An antibody Fv against the UPF0235 protein D6726_05970

An arginine stands out from a strand of the UPF0235 protein D6726_05970, from a Nitrospirota bacterium, offering both a positive charge and a long aliphatic stem. Around it lies a site of strands and loops that mixes lysines and glutamates with nonpolar patches. All structures and binding outcomes here are computed, and none has been measured.

The target sequence is: MEKLTLRDIPYKKGKGGIIIQVKVEPRSSRTEVAGVHGEALKVKLTAPPVEGKANKQLIEVLADHFNIKKRDVEVLRGETGRLKTILLKGIGD

The starting antibody is: VH: EVQLVESGGVLVKPGGSLKLSCAASGFTSDVPLMSWVRQTPEKRLEWVATINPILEYTYYTDDVKGRFTVSRDNARNNLFLQMSHLRSEDTGIYYCSRYVQPTDFFFWGRGTTLTVSS VL: DIQMTQSPTSLSVSVGETVTITCRISENIDNDLAWYQQKEGKSPQLLVYAADNLADGVPSRFSGSGSGTQYSLKINSLQSEDFGNYYCQHFSLGPLTFGGGTKVEIK

This is the structural model for those sequences.
Amino acid sequence: MEKLTLRDIPYKKGKGGIIIQVKVEPRSSRTEVAGVHGEALKVKLTAPPVEGKANKQLIEVLADHFNIKKRDVEVLRGETGRLKTILLKGIGD
Amino acid sequence: EVQLVESGGVLVKPGGSLKLSCAASGFTSDVPLMSWVRQTPEKRLEWVATINPILEYTYYTDDVKGRFTVSRDNARNNLFLQMSHLRSEDTGIYYCSRYVQPTDFFFWGRGTTLTVSS
Amino acid sequence: DIQMTQSPTSLSVSVGETVTITCRISENIDNDLAWYQQKEGKSPQLLVYAADNLADGVPSRFSGSGSGTQYSLKINSLQSEDFGNYYCQHFSLGPLTFGGGTKVEIK
Repeated sequence: MEKLTLRDIPYKKGKGGIIIQVKVEPRSSRTEVAGVHGEALKVKLTAPPVEGKANKQLIEVLADHFNIKKRDVEVLRGETGRLKTILLKGIGD
Repeated sequence: EVQLVESGGVLVKPGGSLKLSCAASGFTSDVPLMSWVRQTPEKRLEWVATINPILEYTYYTDDVKGRFTVSRDNARNNLFLQMSHLRSEDTGIYYCSRYVQPTDFFFWGRGTTLTVSS
Repeated sequence: DIQMTQSPTSLSVSVGETVTITCRISENIDNDLAWYQQKEGKSPQLLVYAADNLADGVPSRFSGSGSGTQYSLKINSLQSEDFGNYYCQHFSLGPLTFGGGTKVEIK
């Protein structure tokens, strides 16, 4: 199991954690944290990009990947597009 | 109404320096990613530079590294391209562009023409 | 480095004909591709985003298709106002990558 760590992912320090950018691929066959593309973490989602379903699934996938609570994953910007700005709380000690 | 208006393009001798400006207005998107793209006389589009103020990165195509600097004035939503050691190959129309959601495309300004010639 | 190969480089066509422009990319870009039209003396304008979605105000004679590493722009029943240059574009965070362009000329 290859799991990306903070060493592999571009980020900056944010309030109480780190800020990353995520590029979302909706309507994939499975969910996956698929590596870094450019300066963004590429995340595949099965959900369609409607009614916040993709964002809800994104939060779940990231919480699981970084082993943090869903409440510690916050979408700061880019709610309506593929490029999202995410705060991961409690990371980056 | 969204607008991007570039300015500062002129005729410059090789080895010269120039600063281009781009005034942005009317954008409500919270993803403030902006780029400079140039169009050669042969009509090819070439990416020049991108500024990402969220992650605090600037990115450049290889042939402009060390010669060009992209910057942004957050207070006025202005984008700049400081150019030095200009070459004839830098001749073209310079477009400012801004990332837009939900379409995930780039909105393009009107362009400003730079000519580098003796 | 992502490479985008756009073909043909130019077309000379009559009004009413159907035109297809193709963009091939060196890796899978997951439909993250736009098509732009540039008329003489103007800046590029969005035609298609996310491979197959028409931008607002674009006539229905335009359509995008494709997936993975190959995408196409189709112009059905080409009109005289459709001449100009066409470009495909992919965006990575940082670089913008463009096809080489296709010049469409009306006879």

Numbering runs sequentially along each chain. Antibody residues are marked heavy-chain or light-chain, and unmarked residues belong to the target. Each trial is compared with the incumbent, the best design so far, initially the starting antibody.

In the first trial, heavy-chain I54F with light-chain D30Y+D32G+F91L is predicted to weaken binding greatly. No reliable pose emerges. The light-chain aspartates, both in CDR-L1, had formed salt bridges with K42 and K23, and heavy-chain I54 had rested against R77 and T85. Lost charge pairing is a plausible cause, though no substitution can be singled out.

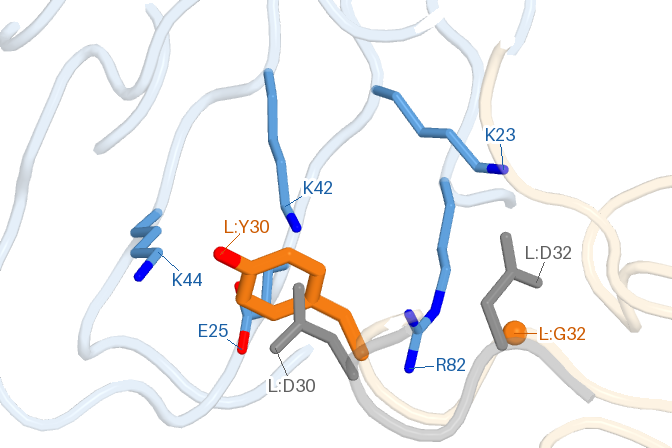
Light-chain D30Y+D32G laid onto the earlier pose near K23, E25 and K42, with old side chains gray, new ones orange and target residues blue. Each close-up shows one of several predicted models, with close polar atoms joined by dashes; the text follows the consensus of the predictions, so the two can differ.

Carrying heavy-chain L55E+Y57F+Y59D and light-chain F91V, the binder is expected to attach far less firmly. Its placement becomes uncertain. In CDR-H2, heavy-chain L55 had lain against I19 and Q21, and heavy-chain Y59 against E39. The new acids would put charge on a partly nonpolar patch and beside another acid, either of which could be costly.

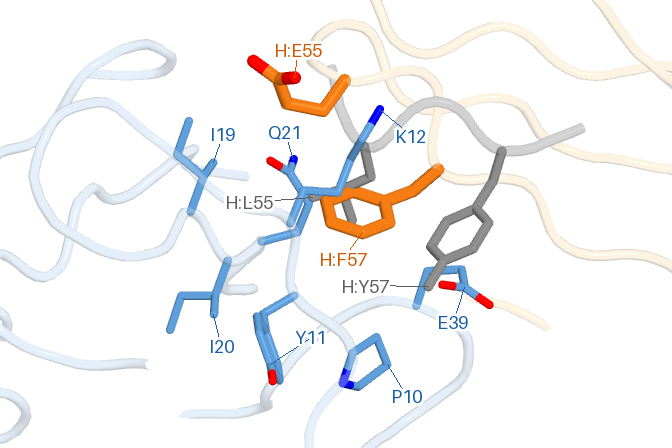
Heavy-chain L55E+Y57F near P10, I19 and Q21.

What heavy-chain Y59F+Q101K with light-chain D30Y+H90R produces is much weaker predicted binding. The model finds no dependable complex. Heavy-chain Q101, in CDR-H3, had touched G78 and G81 and hydrogen-bonded to the L83 backbone. Lysine there may be repelled by R77 and R82, while light-chain D30Y gives up the K42 salt bridge.

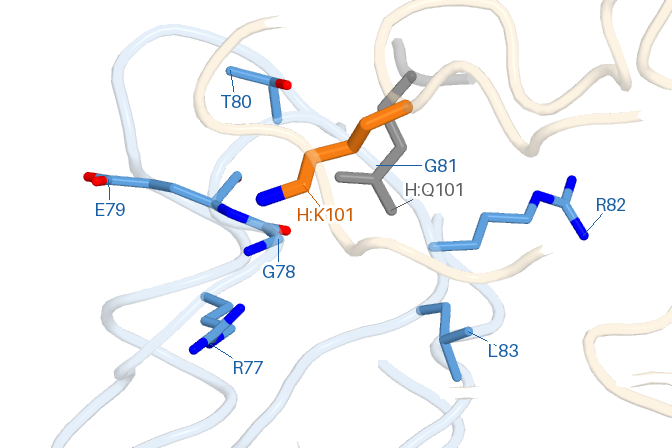
Heavy-chain Q101K laid onto the earlier pose near R77, R82 and L83.

Heavy-chain P32F+Y59N with light-chain D32K+F91L renders the binder far less potent in the model. No convincing pose remains. Light-chain D32K sets a positive charge where an acid had paired with K23, a likely liability. The effect of a bulky ring replacing heavy-chain P32, which had only grazed R77, cannot be separated from it.

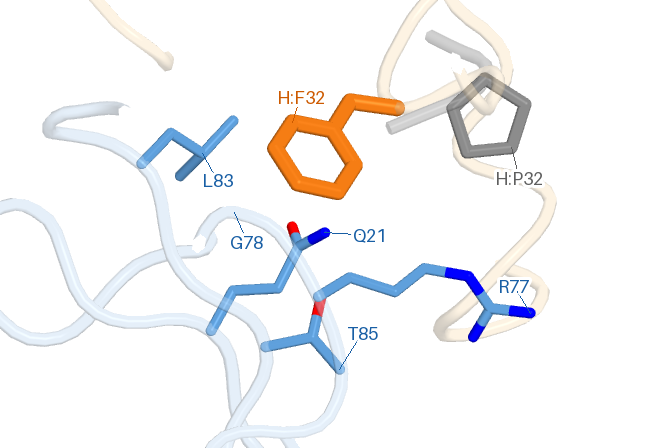
Heavy-chain P32F near R77 and L83.

Heavy-chain D30E+L55F with light-chain E27M+L93I sharply weakens computed binding. The pose is unresolved. Heavy-chain L55 had fitted against I19 and Q21, and light-chain L93, in CDR-L3, among Q21, E39, A40 and L83. Both replacements remain hydrophobic, so shape may matter, but the contacts do not identify the cause.

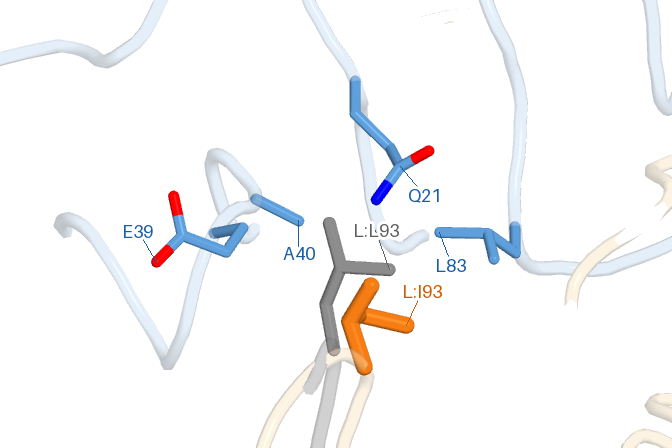
Light-chain L93I among Q21, E39, A40 and L83.

Carrying heavy-chain Y57F alone, the binder should attach with about equal firmness, according to the prediction. Either ring rests on P10, suggesting that the hydroxyl contributes little. The starting antibody remains the incumbent.

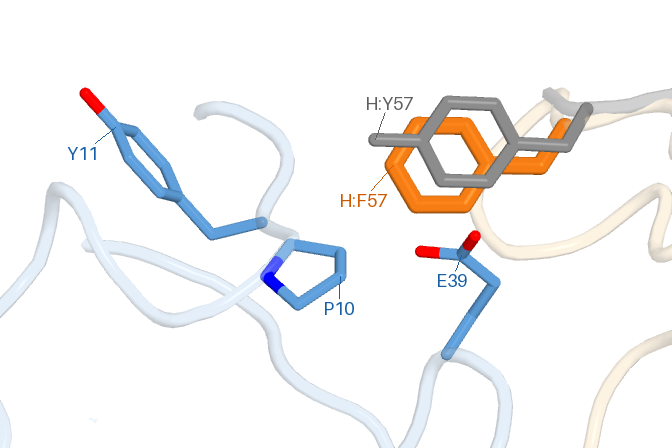
Heavy-chain Y57F near P10, Y11 and E39.

What heavy-chain P32L+E56D+Y57K+Q101E produces is tighter predicted binding. Heavy-chain L32, in CDR-H1, packs against R77, which the proline hardly reached, and heavy-chain E101 trades the glutamine's contacts for a salt bridge to the same arginine. Heavy-chain D56 keeps the K12 salt bridge and adds packing, while heavy-chain K57 only brushes P10 and Y11. Heavy-chain D30 and I54 stop packing on R77.

Engaging both the stem and the charge of R77 plausibly helps, although this trial cannot divide the credit. All four substitutions pass into the new incumbent.

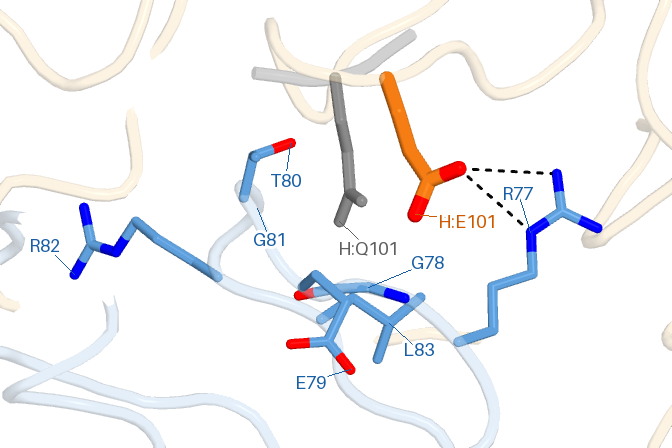
Heavy-chain Q101E beside R77 and the stretch from G78 to L83.

Light-chain F91L renders the binder more potent in the prediction. This CDR-L3 position loses its backbone hydrogen bond to K23, and the leucine makes no lasting target contact. Elsewhere, heavy-chain L55 and K57 settle onto P10 and light-chain S92 bonds to the G38 backbone, while other hydrogen bonds, to H37, E39 and R82, disappear. The gain may be indirect, through a reseating of the loops. The substitution joins the incumbent, even though it was part of two earlier combinations that fared badly.

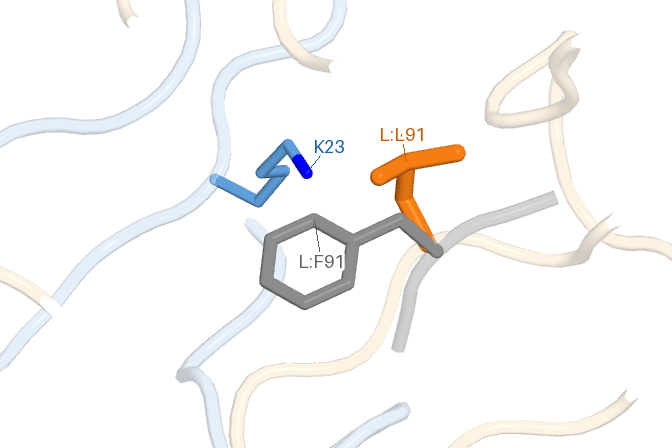
Light-chain F91L near K23.

Heavy-chain L32V is predicted to weaken binding greatly. Leucine had lain against both R77 and L83, whereas valine holds neither, and the backbone hydrogen bond from heavy-chain D30 to R77 also goes. The shorter, beta-branched side chain apparently lacks the necessary reach.

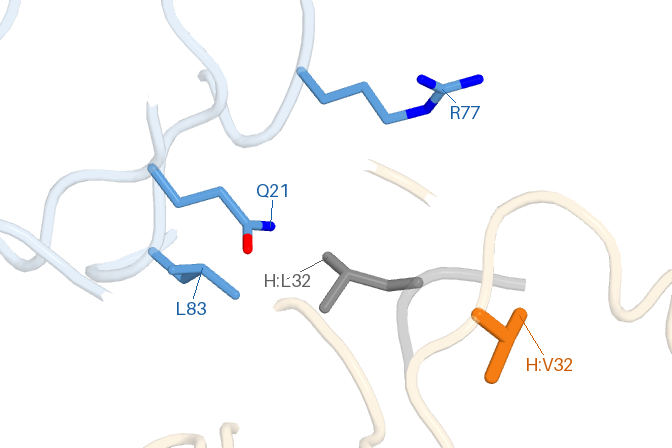
Heavy-chain L32V near Q21, R77 and L83.

Carrying heavy-chain E101D+P102K and light-chain L93V+P95G, the binder is modelled to attach far less firmly. Heavy-chain D101 loses the R77 salt bridge, which heavy-chain D30 takes up. Light-chain V93 leaves Q21, A40 and L83 for V36, suggesting a shifted pose. Replacing two prolines that scarcely touched the target may also loosen both CDR3 loops.

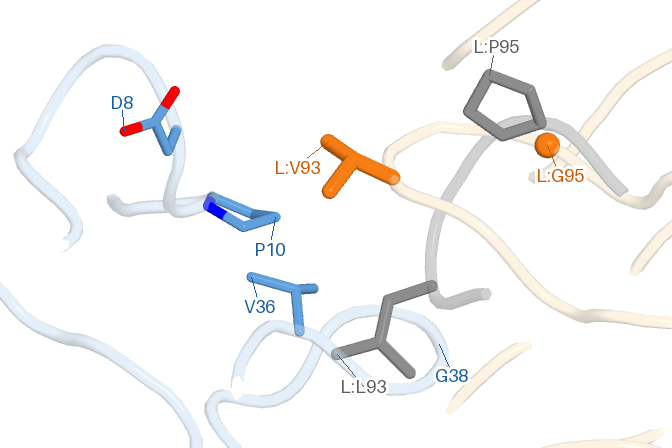
Light-chain L93V+P95G near V36 and G38, with the old binder laid onto the new pose.

What heavy-chain E101D produces alone is weaker predicted binding. Glutamate had both packed and paired with R77, but aspartate, one methylene shorter, merely skims G78 and L83. Heavy-chain D30 again bridges to R77, yet heavy-chain L32 loses its packing there and heavy-chain Y99 leaves L83. Length thus appears to matter even when charge is conserved.

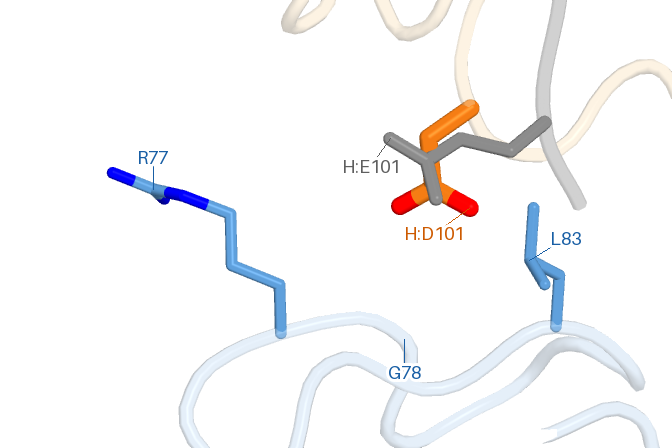
Heavy-chain E101D near R77, G78 and L83.

Light-chain G94P renders the binder far less potent by computation. No trustworthy pose is found. The glycine had only slight contact with G38 and E39, so lost contacts explain little. Proline restricts the backbone and may distort CDR-L3, displacing the neighbouring light-chain S92 and L93.

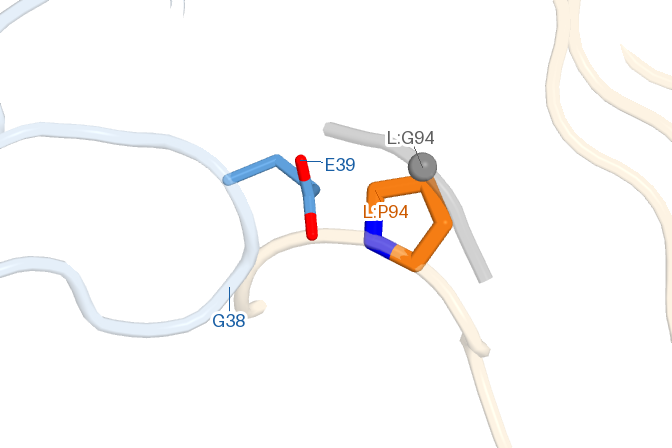
Light-chain G94P laid onto the earlier pose near G38 and E39.

Heavy-chain L55I+K57L+P102I with light-chain L93Y greatly weakens predicted binding. The complex has no settled arrangement. Heavy-chain L55 had nestled among P10, Y11, I19 and Q21, and isoleucine, branching closer to the backbone, may fit there poorly. The other three substitutions could also be responsible.

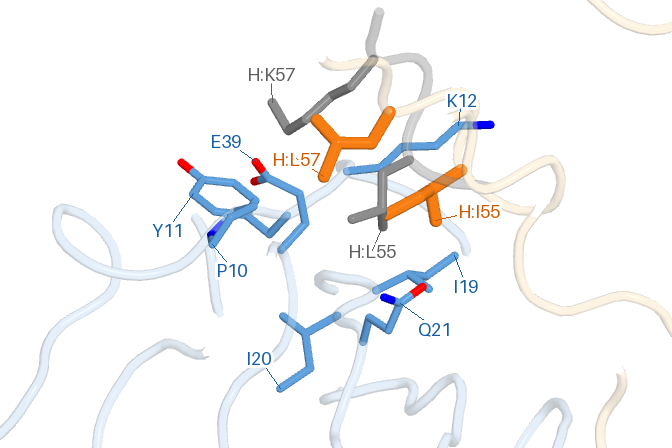
Heavy-chain L55I+K57L near P10, Y11, I19 and Q21.

Carrying heavy-chain V31L+D104S and light-chain D30N+S92A, the binder is expected to attach much less firmly. Again the pose is undetermined. Alanine lacks the hydroxyl with which light-chain S92 bonded to the G38 backbone, and two acids vanish from the vicinity of R82. These losses may add up, but none is isolated here.

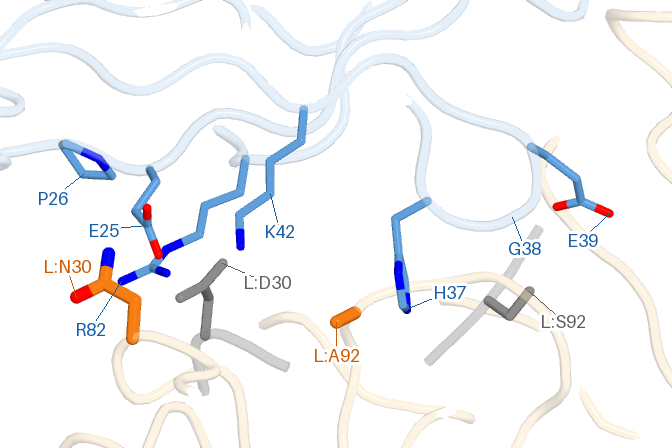
Light-chain D30N+S92A near E25, G38, K42 and R82.

What light-chain D30S produces is essentially unaltered predicted binding. Aspartate had paired with K42 and bonded through its backbone to R82, but sat close to the like charge of E25. Serine instead hydrogen-bonds to E25. Relief of repulsion seems to offset the losses, so the K42 bridge alone is unlikely to explain the earlier setbacks. The incumbent stays.

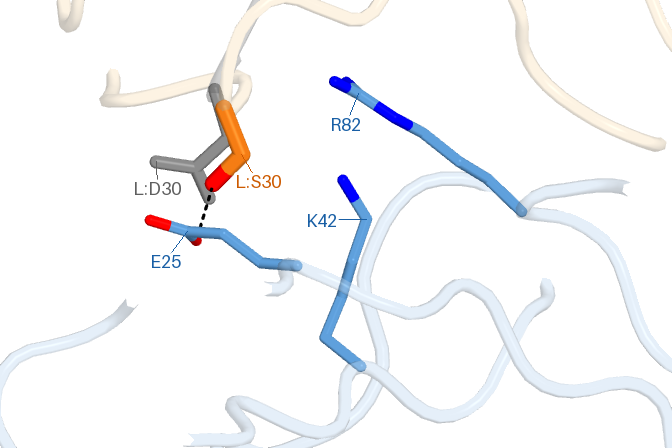
Light-chain D30S near E25, K42 and R82.

Heavy-chain Y99F leaves the binder about as potent as before in the model. Both rings pack against L83 from CDR-H3, so the hydroxyl looks dispensable. The backbone bond from light-chain D30 to R82 is lost at no evident cost, and the incumbent keeps its tyrosine.

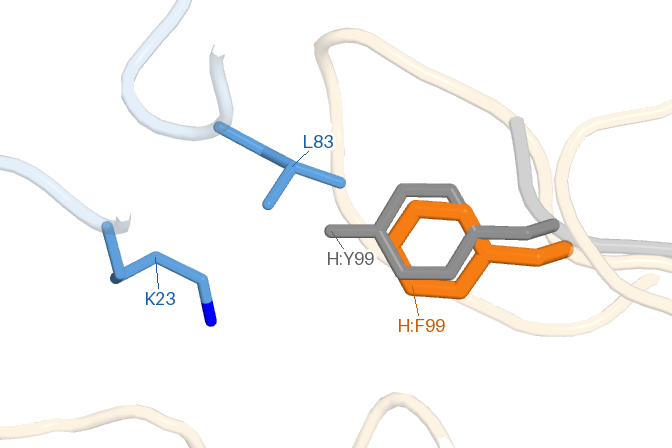
Heavy-chain Y99F near K23 and L83.

Heavy-chain D30E+K57H with light-chain S92N+L93Y weakens computed binding. Heavy-chain E30 adds a salt bridge to R77, heavy-chain H57 bonds to Y11 and E39, and light-chain N92 retains the bond to G38. Light-chain Y93 reaches K23 but leaves Q21, and heavy-chain D56 stops packing on K12. The contacts do not readily explain the decline, though new polar bonds may fail to repay the cost of shedding water.

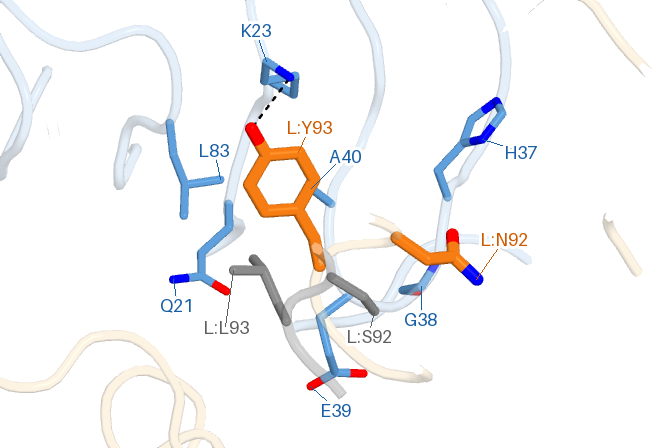
Light-chain S92N+L93Y near Q21, K23, H37 and G38.

Carrying heavy-chain S29L+V100E and light-chain L91F+L93V, the binder is predicted to attach far less firmly. Neither new heavy-chain residue holds the target. Light-chain F91 regains the K23 backbone bond and touches L83, while light-chain V93 keeps A40 and L83 but loses Q21. Heavy-chain L32 comes away from R77 and L83. That loss, together with reversal of a favorable substitution, probably contributes.

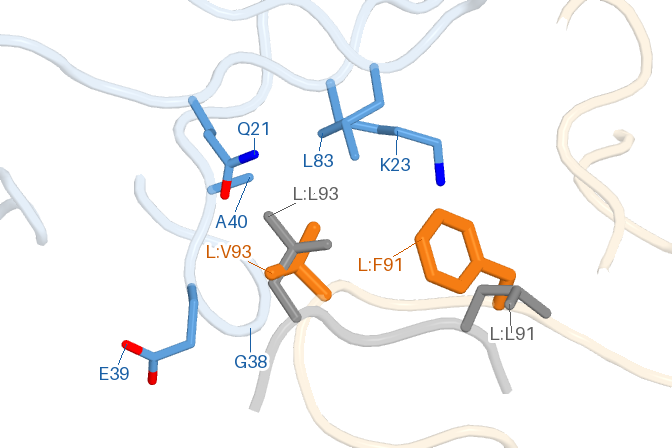
Light-chain L91F+L93V near Q21, K23, A40 and L83.

The best design overall carries heavy-chain P32L+E56D+Y57K+Q101E and light-chain F91L. It is predicted to bind far better than the starting antibody, with moderate confidence in the modelled interface.

Its sequence is: VH: EVQLVESGGVLVKPGGSLKLSCAASGFTSDVLLMSWVRQTPEKRLEWVATINPILDKTYYTDDVKGRFTVSRDNARNNLFLQMSHLRSEDTGIYYCSRYVEPTDFFFWGRGTTLTVSS VL: DIQMTQSPTSLSVSVGETVTITCRISENIDNDLAWYQQKEGKSPQLLVYAADNLADGVPSRFSGSGSGTQYSLKINSLQSEDFGNYYCQHLSLGPLTFGGGTKVEIK

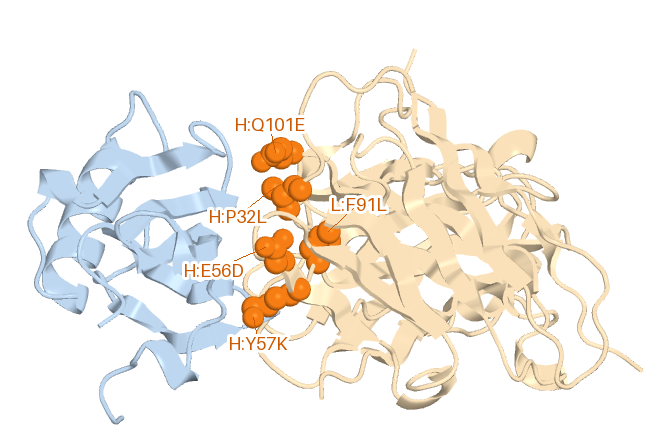
The whole final complex, with the target pale blue, the binder pale orange and side chains that differ from the start as orange spheres.

The predictions favor a binder that holds R77 in two ways, with leucine at heavy-chain 32 packing against it and L83, and glutamate at heavy-chain 101 reaching its charge. Shortening either side chain is unfavorable. They also favor leucine over phenylalanine at light-chain 91, apparently for indirect reasons, and glycine over proline at light-chain 94.

Less certain, because they were altered only in combinations, are the leucines at heavy-chain 55 and light-chain 93 on the nonpolar patches, the acid at light-chain 32 facing K23, and the serine at light-chain 92 beside G38. All are best retained. Heavy-chain 99 accepts either tyrosine or phenylalanine against L83, and light-chain 30 either aspartate or serine. The likely hazards are positive charges facing the target's basic residues and substitutions that keep a side chain's chemistry while sacrificing its reach.